Q: The target is a hemerythrin-like domain-containing protein from unclassified Betaproteobacteria.

Target sequence: MPKTKPTTPSAIELLKQDHDYLKQAYRRFEKMDRQDRPALRALVGDVCRVLETHVKLEEELFYPAVRKVLGDEDLMHEAEIAHDFAKILVGRLKRMKVTDSAYVATFTVLCEYVMQHIKDEESEIFDKAKRRKLDLQALGRKLIARKIDLEEAK

Starting nanobody, numbered sequentially: QVQLVESGGGLVQAGGSLRLSCAASRRIDDFWIMAWFRQAPGKEREFVAKIYTDVGRTTYGDSVKGRFTISRDKGKNTVYLQMDSLKPEDTAVYYCAAQSSYIGFNRAESFDYWGQGTQVTVSS

Modelled complex:
Amino acid sequence: MPKTKPTTPSAIELLKQDHDYLKQAYRRFEKMDRQDRPALRALVGDVCRVLETHVKLEEELFYPAVRKVLGDEDLMHEAEIAHDFAKILVGRLKRMKVTDSAYVATFTVLCEYVMQHIKDEESEIFDKAKRRKLDLQALGRKLIARKIDLEEAK
Amino acid sequence: QVQLVESGGGLVQAGGSLRLSCAASRRIDDFWIMAWFRQAPGKEREFVAKIYTDVGRTTYGDSVKGRFTISRDKGKNTVYLQMDSLKPEDTAVYYCAAQSSYIGFNRAESFDYWGQGTQVTVSS
């Protein structure tokens, strides 16, 4: 019998959707009128919300599962430290007003850092994880359930 | 290519009930979320309810919690909104919407596909 197409994404497919959103959000930021402060505040808020959920999903579920099959503690530590830097900048943005002189610069540095982290993660962690004995479909279902819980907590 | 068709709207007295249907031209499993929004005259579209179409989990806007229920029938490619204990403030055009991406904002801008709407009028 031909296999039916899965309706839920694998863990990597789900996390890549977050990455694609963040890439597109940075492109919108590069092209936007930065004097449109309501639009800037909304974009920054959305990016921070997506990042916070994404980081929680990875640290609670994805990284523990991947750590077991990759056996590369330095790589996993590097990924977690990269998340710590992103959390610091998100925290700063949450305490700032959109009129703060460093607001745009702080967000720019966050986005540039996140873009590099995404590139490294996809090439060093995602590609290697695909080649290992890890049920990415089962992990994807866990990530979806947790993502829904996080979104419901607002 | 995707069509969403709402039905079931109408005039009802306060305290009454209505059931809205949204028939999709494709499998609803092709969408991450299907949702209902509403728009009263002179107001912006307001999120009413959503359903994660595969798993069936639901979320409601604060103004309708406990009174409205969203559900789906995958076999009929249809999403429903059961509206109970209706109030005049529920008067609006109700829209069905669908979203393919897994980025879950409860804002109209996040939804890729929209129906044409069905009028619900609640008289006092």

All structures and binding effects here are computed predictions, not measurements.

What does Tyr102Asp, in the binder's CDR3, do in the first round?

A: Predicted binding is weaker. Tyrosine lies against target Pro9, Leu14 and Gln17 and hydrogen-bonds to the Thr7 backbone. Aspartate gains a salt bridge with target Lys147, but loses Pro9 and Thr7 and puts a negative charge beside Asp18, which probably outweighs the gain.

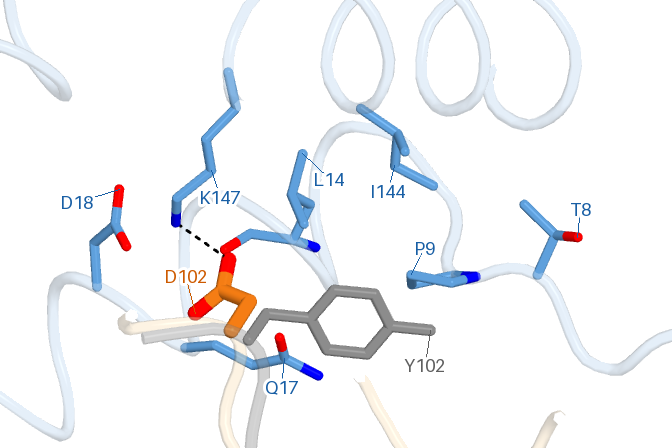
Tyr102Asp near target Leu14, Asp18 and Lys147, with the old side chain gray, the new one orange and target residues blue. These views use one predicted model apiece and draw its polar contacts as dashes; the discussion ignores those that don't recur across predictions.

Q: What about Tyr52His, in CDR2?

A: Predicted binding is greatly reduced. Tyrosine rests against target Ile148 and hydrogen-bonds to Glu151. The shorter histidine may be unable to do both, but it yields no reliable binding pose to inspect.

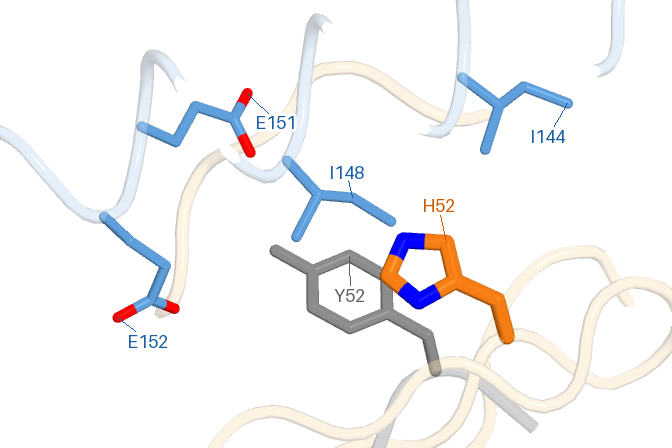
Tyr52His with target Ile148, Glu151 and Glu152.

Q: And Arg57Lys, also in CDR2?

A: It is predicted to be neutral and is not kept. Lysine retains arginine's contacts with target Ile148 and Glu152 but loses the salt bridge to Asp149, so that particular pairing seems dispensable.

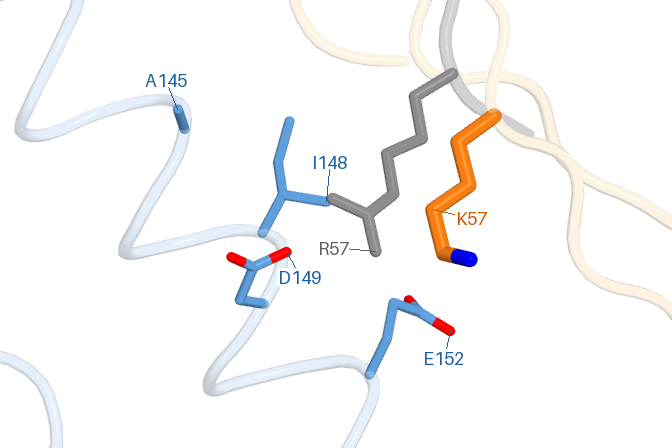
Arg57Lys with target Ile148, Asp149 and Glu152.

Q: How does Arg57Met fare?

A: It is computed to be highly unfavorable, and the model cannot place the binder with confidence. Methionine is long, like arginine and lysine, but uncharged. The comparison suggests that positive charge matters near target Asp149 and Glu152, even without a direct salt bridge.

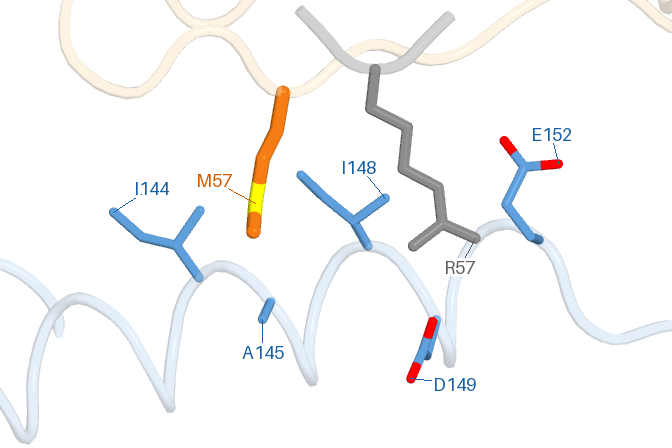
Arg57Met with target Ile148, Asp149 and Glu152.

Q: What happens with Tyr102Val?

A: This mutation is expected to reduce affinity. Valine touches target Leu14 and Lys147 but gives up tyrosine's contacts with Thr7, Pro9 and Gln17, while binder Ile103 loses target Asp18. A small hydrophobic side chain apparently underfills this site.

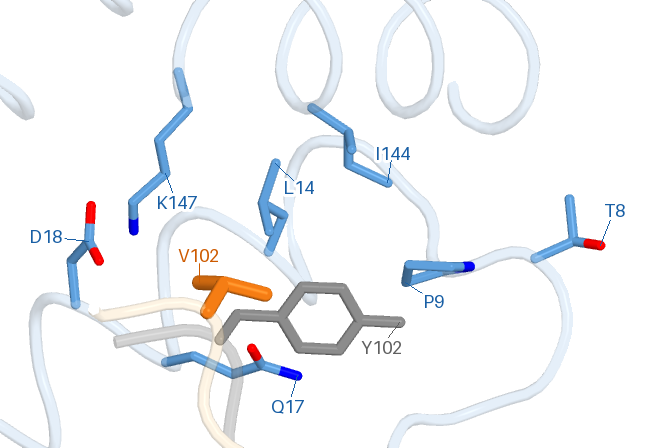
Tyr102Val with target Pro9, Leu14, Gln17 and Lys147.

Q: What is the effect of Arg27Glu, in CDR1?

A: Predicted binding is essentially unchanged, so the arginine stays. It only grazes target Thr7, and glutamate makes no lasting contact, which may explain why charge reversal is tolerated. Elsewhere, binder Tyr102 gains contact with target Lys147, while binder Trp32 loses Ile144 and Ile148 and binder Tyr52 loses its bond to Glu151.

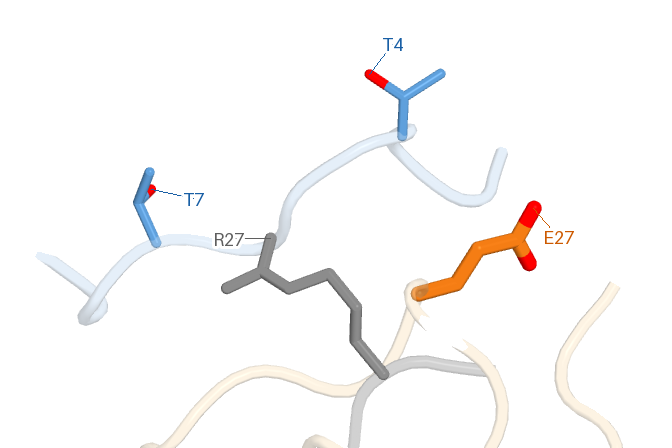
Arg27Glu with target Thr4 and Thr7.

Q: What does Thr59Ser do in CDR2?

A: Predicted binding is improved, and this becomes the working design. Serine keeps the hydrogen bond to target Glu152 without threonine's packing against it. Binder Tyr52 now bonds to Glu152 instead of Glu151. Removing the methyl group may make room for that arrangement, though the contacts alone do not explain the gain.

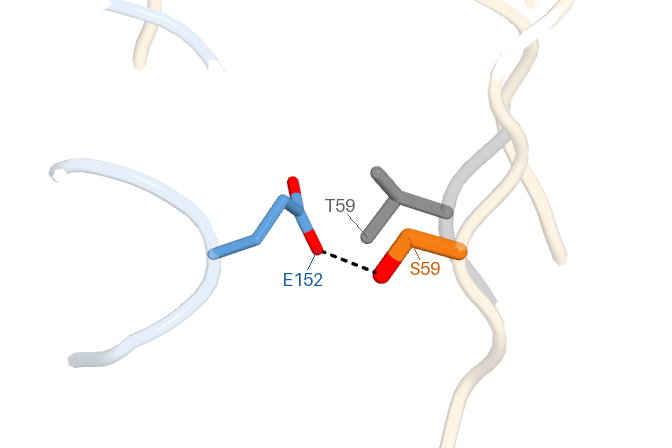
Thr59Ser with target Glu152.

Q: With Ser59 in place, what does Tyr52His do?

A: Predicted binding is much weaker. Histidine still meets target Ile148 but loses tyrosine's packing and hydrogen bond with Glu152, and binder Ile103 loses target Asp18. The reach of the tyrosine ring and its hydroxyl appears important.

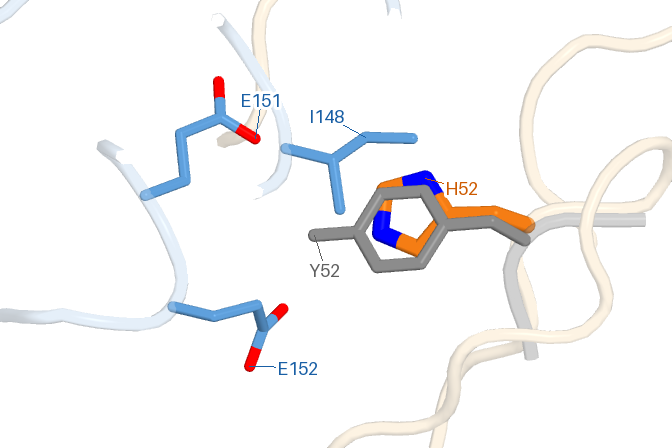
Tyr52His with target Ile148, Glu151 and Glu152.

Q: How about Tyr102Ile?

A: It is predicted to be deleterious. Isoleucine contacts target Lys147 and Ile148 instead of tyrosine's Thr7, Pro9, Leu14, Gln17 and Ile144. The binder shifts, bringing its Asp30 and Trp32 against the target's N-terminal segment and taking Trp32 off target Ile148. Hydrophobicity alone seems insufficient to anchor position 102.

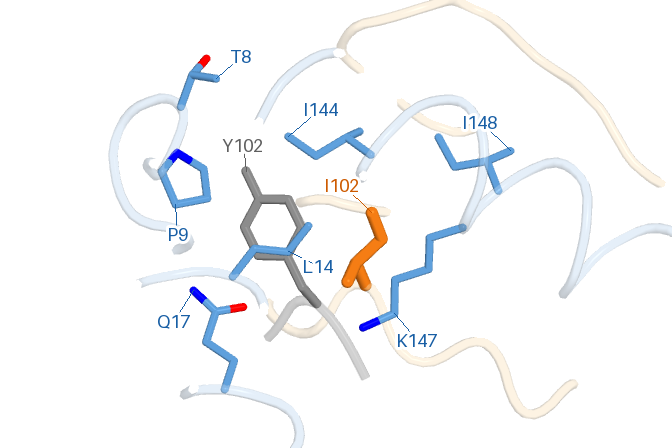
Tyr102Ile with target Leu14, Gln17, Lys147 and Ile148.

Q: What comes of Phe105Glu, in CDR3?

A: Predicted binding is sharply reduced. Phenylalanine covers target Tyr21, Asp46, Arg49 and Val50. Glutamate forms salt bridges with target Arg49 and Lys154, but leaves the rest of that patch and sits near the like-charged Glu151. Binder Tyr102 also loses target Pro9, Leu14 and Gln17. The new ion pairs seem a poor substitute for the ring's packing.

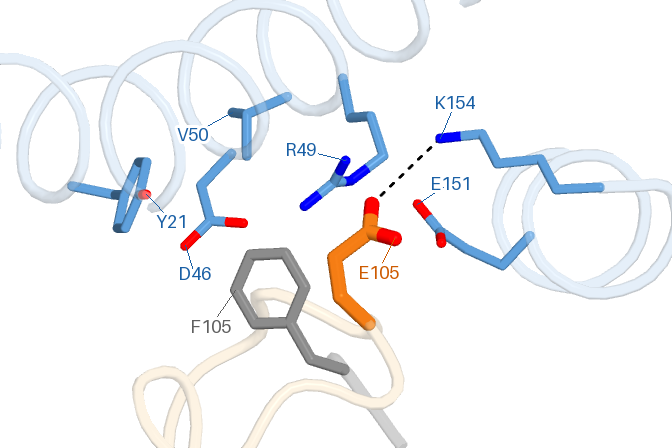
Phe105Glu with target Tyr21, Arg49, Val50, Glu151 and Lys154.

Q: And Ile103Val, in the same loop?

A: It is expected to enhance affinity and joins Ser59 in the working design. In the Ser59 design, isoleucine contacts target Asp18 and Tyr21; valine keeps both and adds Gln17 and Val50. Being one carbon smaller may let it settle more closely against the helices.

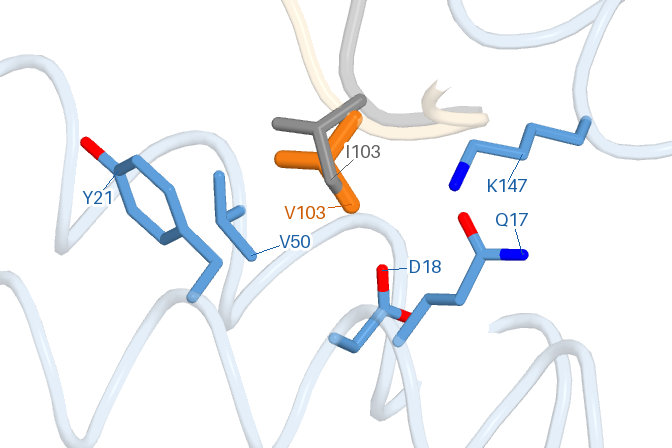
Ile103Val with target Gln17, Asp18, Tyr21 and Val50.

Q: What does the neighboring Gly104Tyr do?

A: Predicted binding is weaker. Glycine has no persistent target contact, and tyrosine merely brushes target Glu151. The contacts do not account for the loss; the loop may need glycine's backbone freedom.

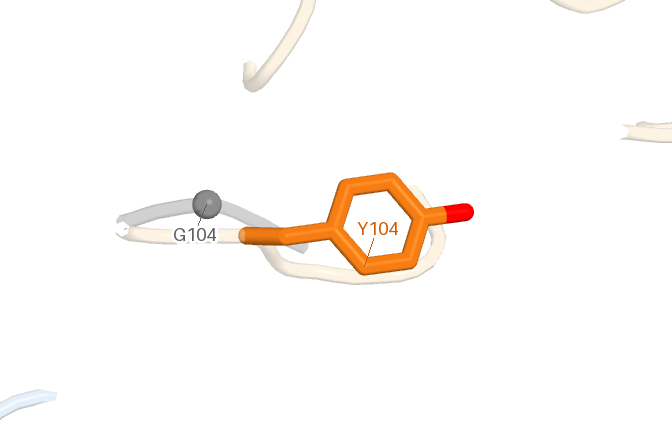
Gly104Tyr, with no target residue close enough to be drawn.

Q: How does Lys50Asn, in CDR2, compare?

A: It is computed to be strongly unfavorable. Lysine forms a salt bridge with target Glu152, which the short, neutral asparagine scarcely reaches. Binder Phe105 also loses target Tyr21, and binder Arg107 comes near the like-charged target Arg49. The salt bridge may therefore help position the whole binder.

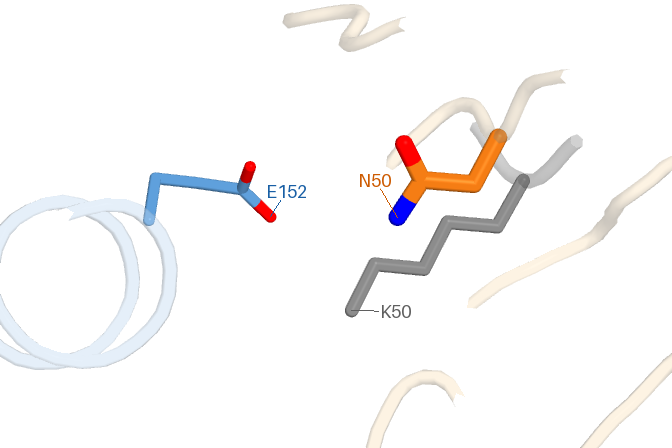
Lys50Asn with target Glu152.

Q: What about Tyr102Trp?

A: Predicted binding is stronger, and the working design takes on Trp102. Tryptophan gives up target Pro9 but keeps Leu14, Gln17, Ile144 and the backbone hydrogen bonds to Gln17 and Lys147. It adds packing with Asp18, Leu57, Leu143 and Lys147, plus hydrogen bonds to Asp18 and the Leu14 backbone. The larger ring probably fills the space between helices better while offering a polar NH. Nearby, binder Val103 loses target Gln17, binder Ser101 bonds to it, and binder Trp32 gains Lys147.

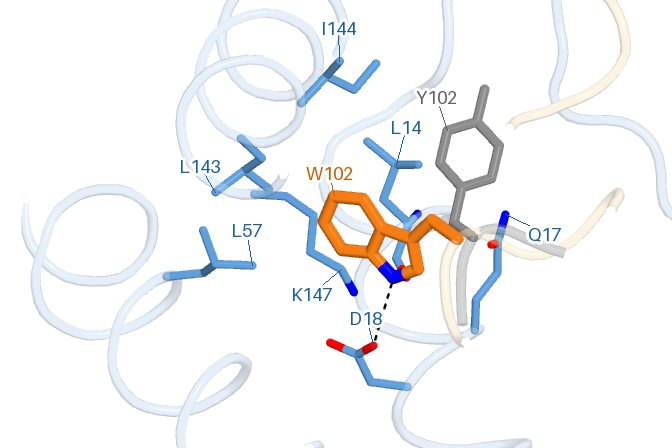
Tyr102Trp with target Leu14, Gln17, Asp18, Leu57, Leu143, Ile144 and Lys147.

Q: And Tyr52Arg?

A: A large drop in affinity is expected. Arginine keeps target Ile148 and forms a salt bridge with Glu151, but loses tyrosine's hold on Glu152. Binder Arg57 now pairs with Glu152 while binder Lys50 no longer does, and binder Trp32 loses target Lys147 and Ile148. Another positive charge seems to disrupt a network that tyrosine supports.

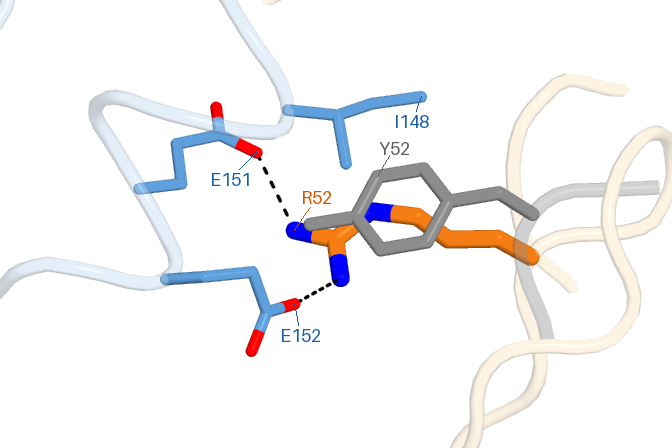
Tyr52Arg with target Ile148, Glu151 and Glu152.

Q: Which design is best overall?

A: The one carrying Thr59Ser, Ile103Val and Tyr102Trp. Its predicted binding is much stronger than the starting nanobody's, and its interface is modelled with confidence.

Final sequence: QVQLVESGGGLVQAGGSLRLSCAASRRIDDFWIMAWFRQAPGKEREFVAKIYTDVGRTSYGDSVKGRFTISRDKGKNTVYLQMDSLKPEDTAVYYCAAQSSWVGFNRAESFDYWGQGTQVTVSS

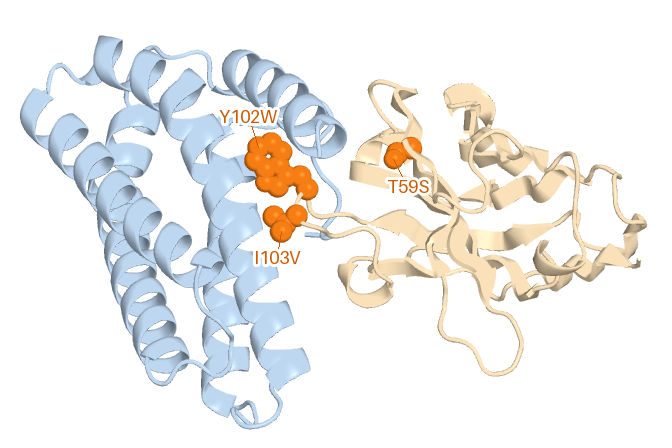
The final complex, with the target pale blue, the binder pale orange and the side chains that differ from the start as orange spheres.

Q: What does this target want from a binder?

A: In CDR3, the predictions favor a large aromatic at 102, best of all tryptophan, between target Leu14, Leu57, Leu143 and Ile144. They favor compact valine at 103, glycine at 104 and phenylalanine at 105, with 103 and 105 covering target Tyr21 and Val50.

In CDR2, they favor Lys50, Tyr52 and Ser59 converging on target Glu152, with arginine or lysine at 57. Binder Trp32 against target Ile144, Lys147 and Ile148, and the salt bridge from binder Arg107 to target Asp46, also contribute contacts, though neither position is varied.

The predictions argue against removing the positive charge at 50 or 57, putting histidine or arginine at 52, shrinking 102 or adding bulk at 104. Trading an aromatic ring for a salt bridge is computed to be unfavorable at 52, 102 and 105 alike.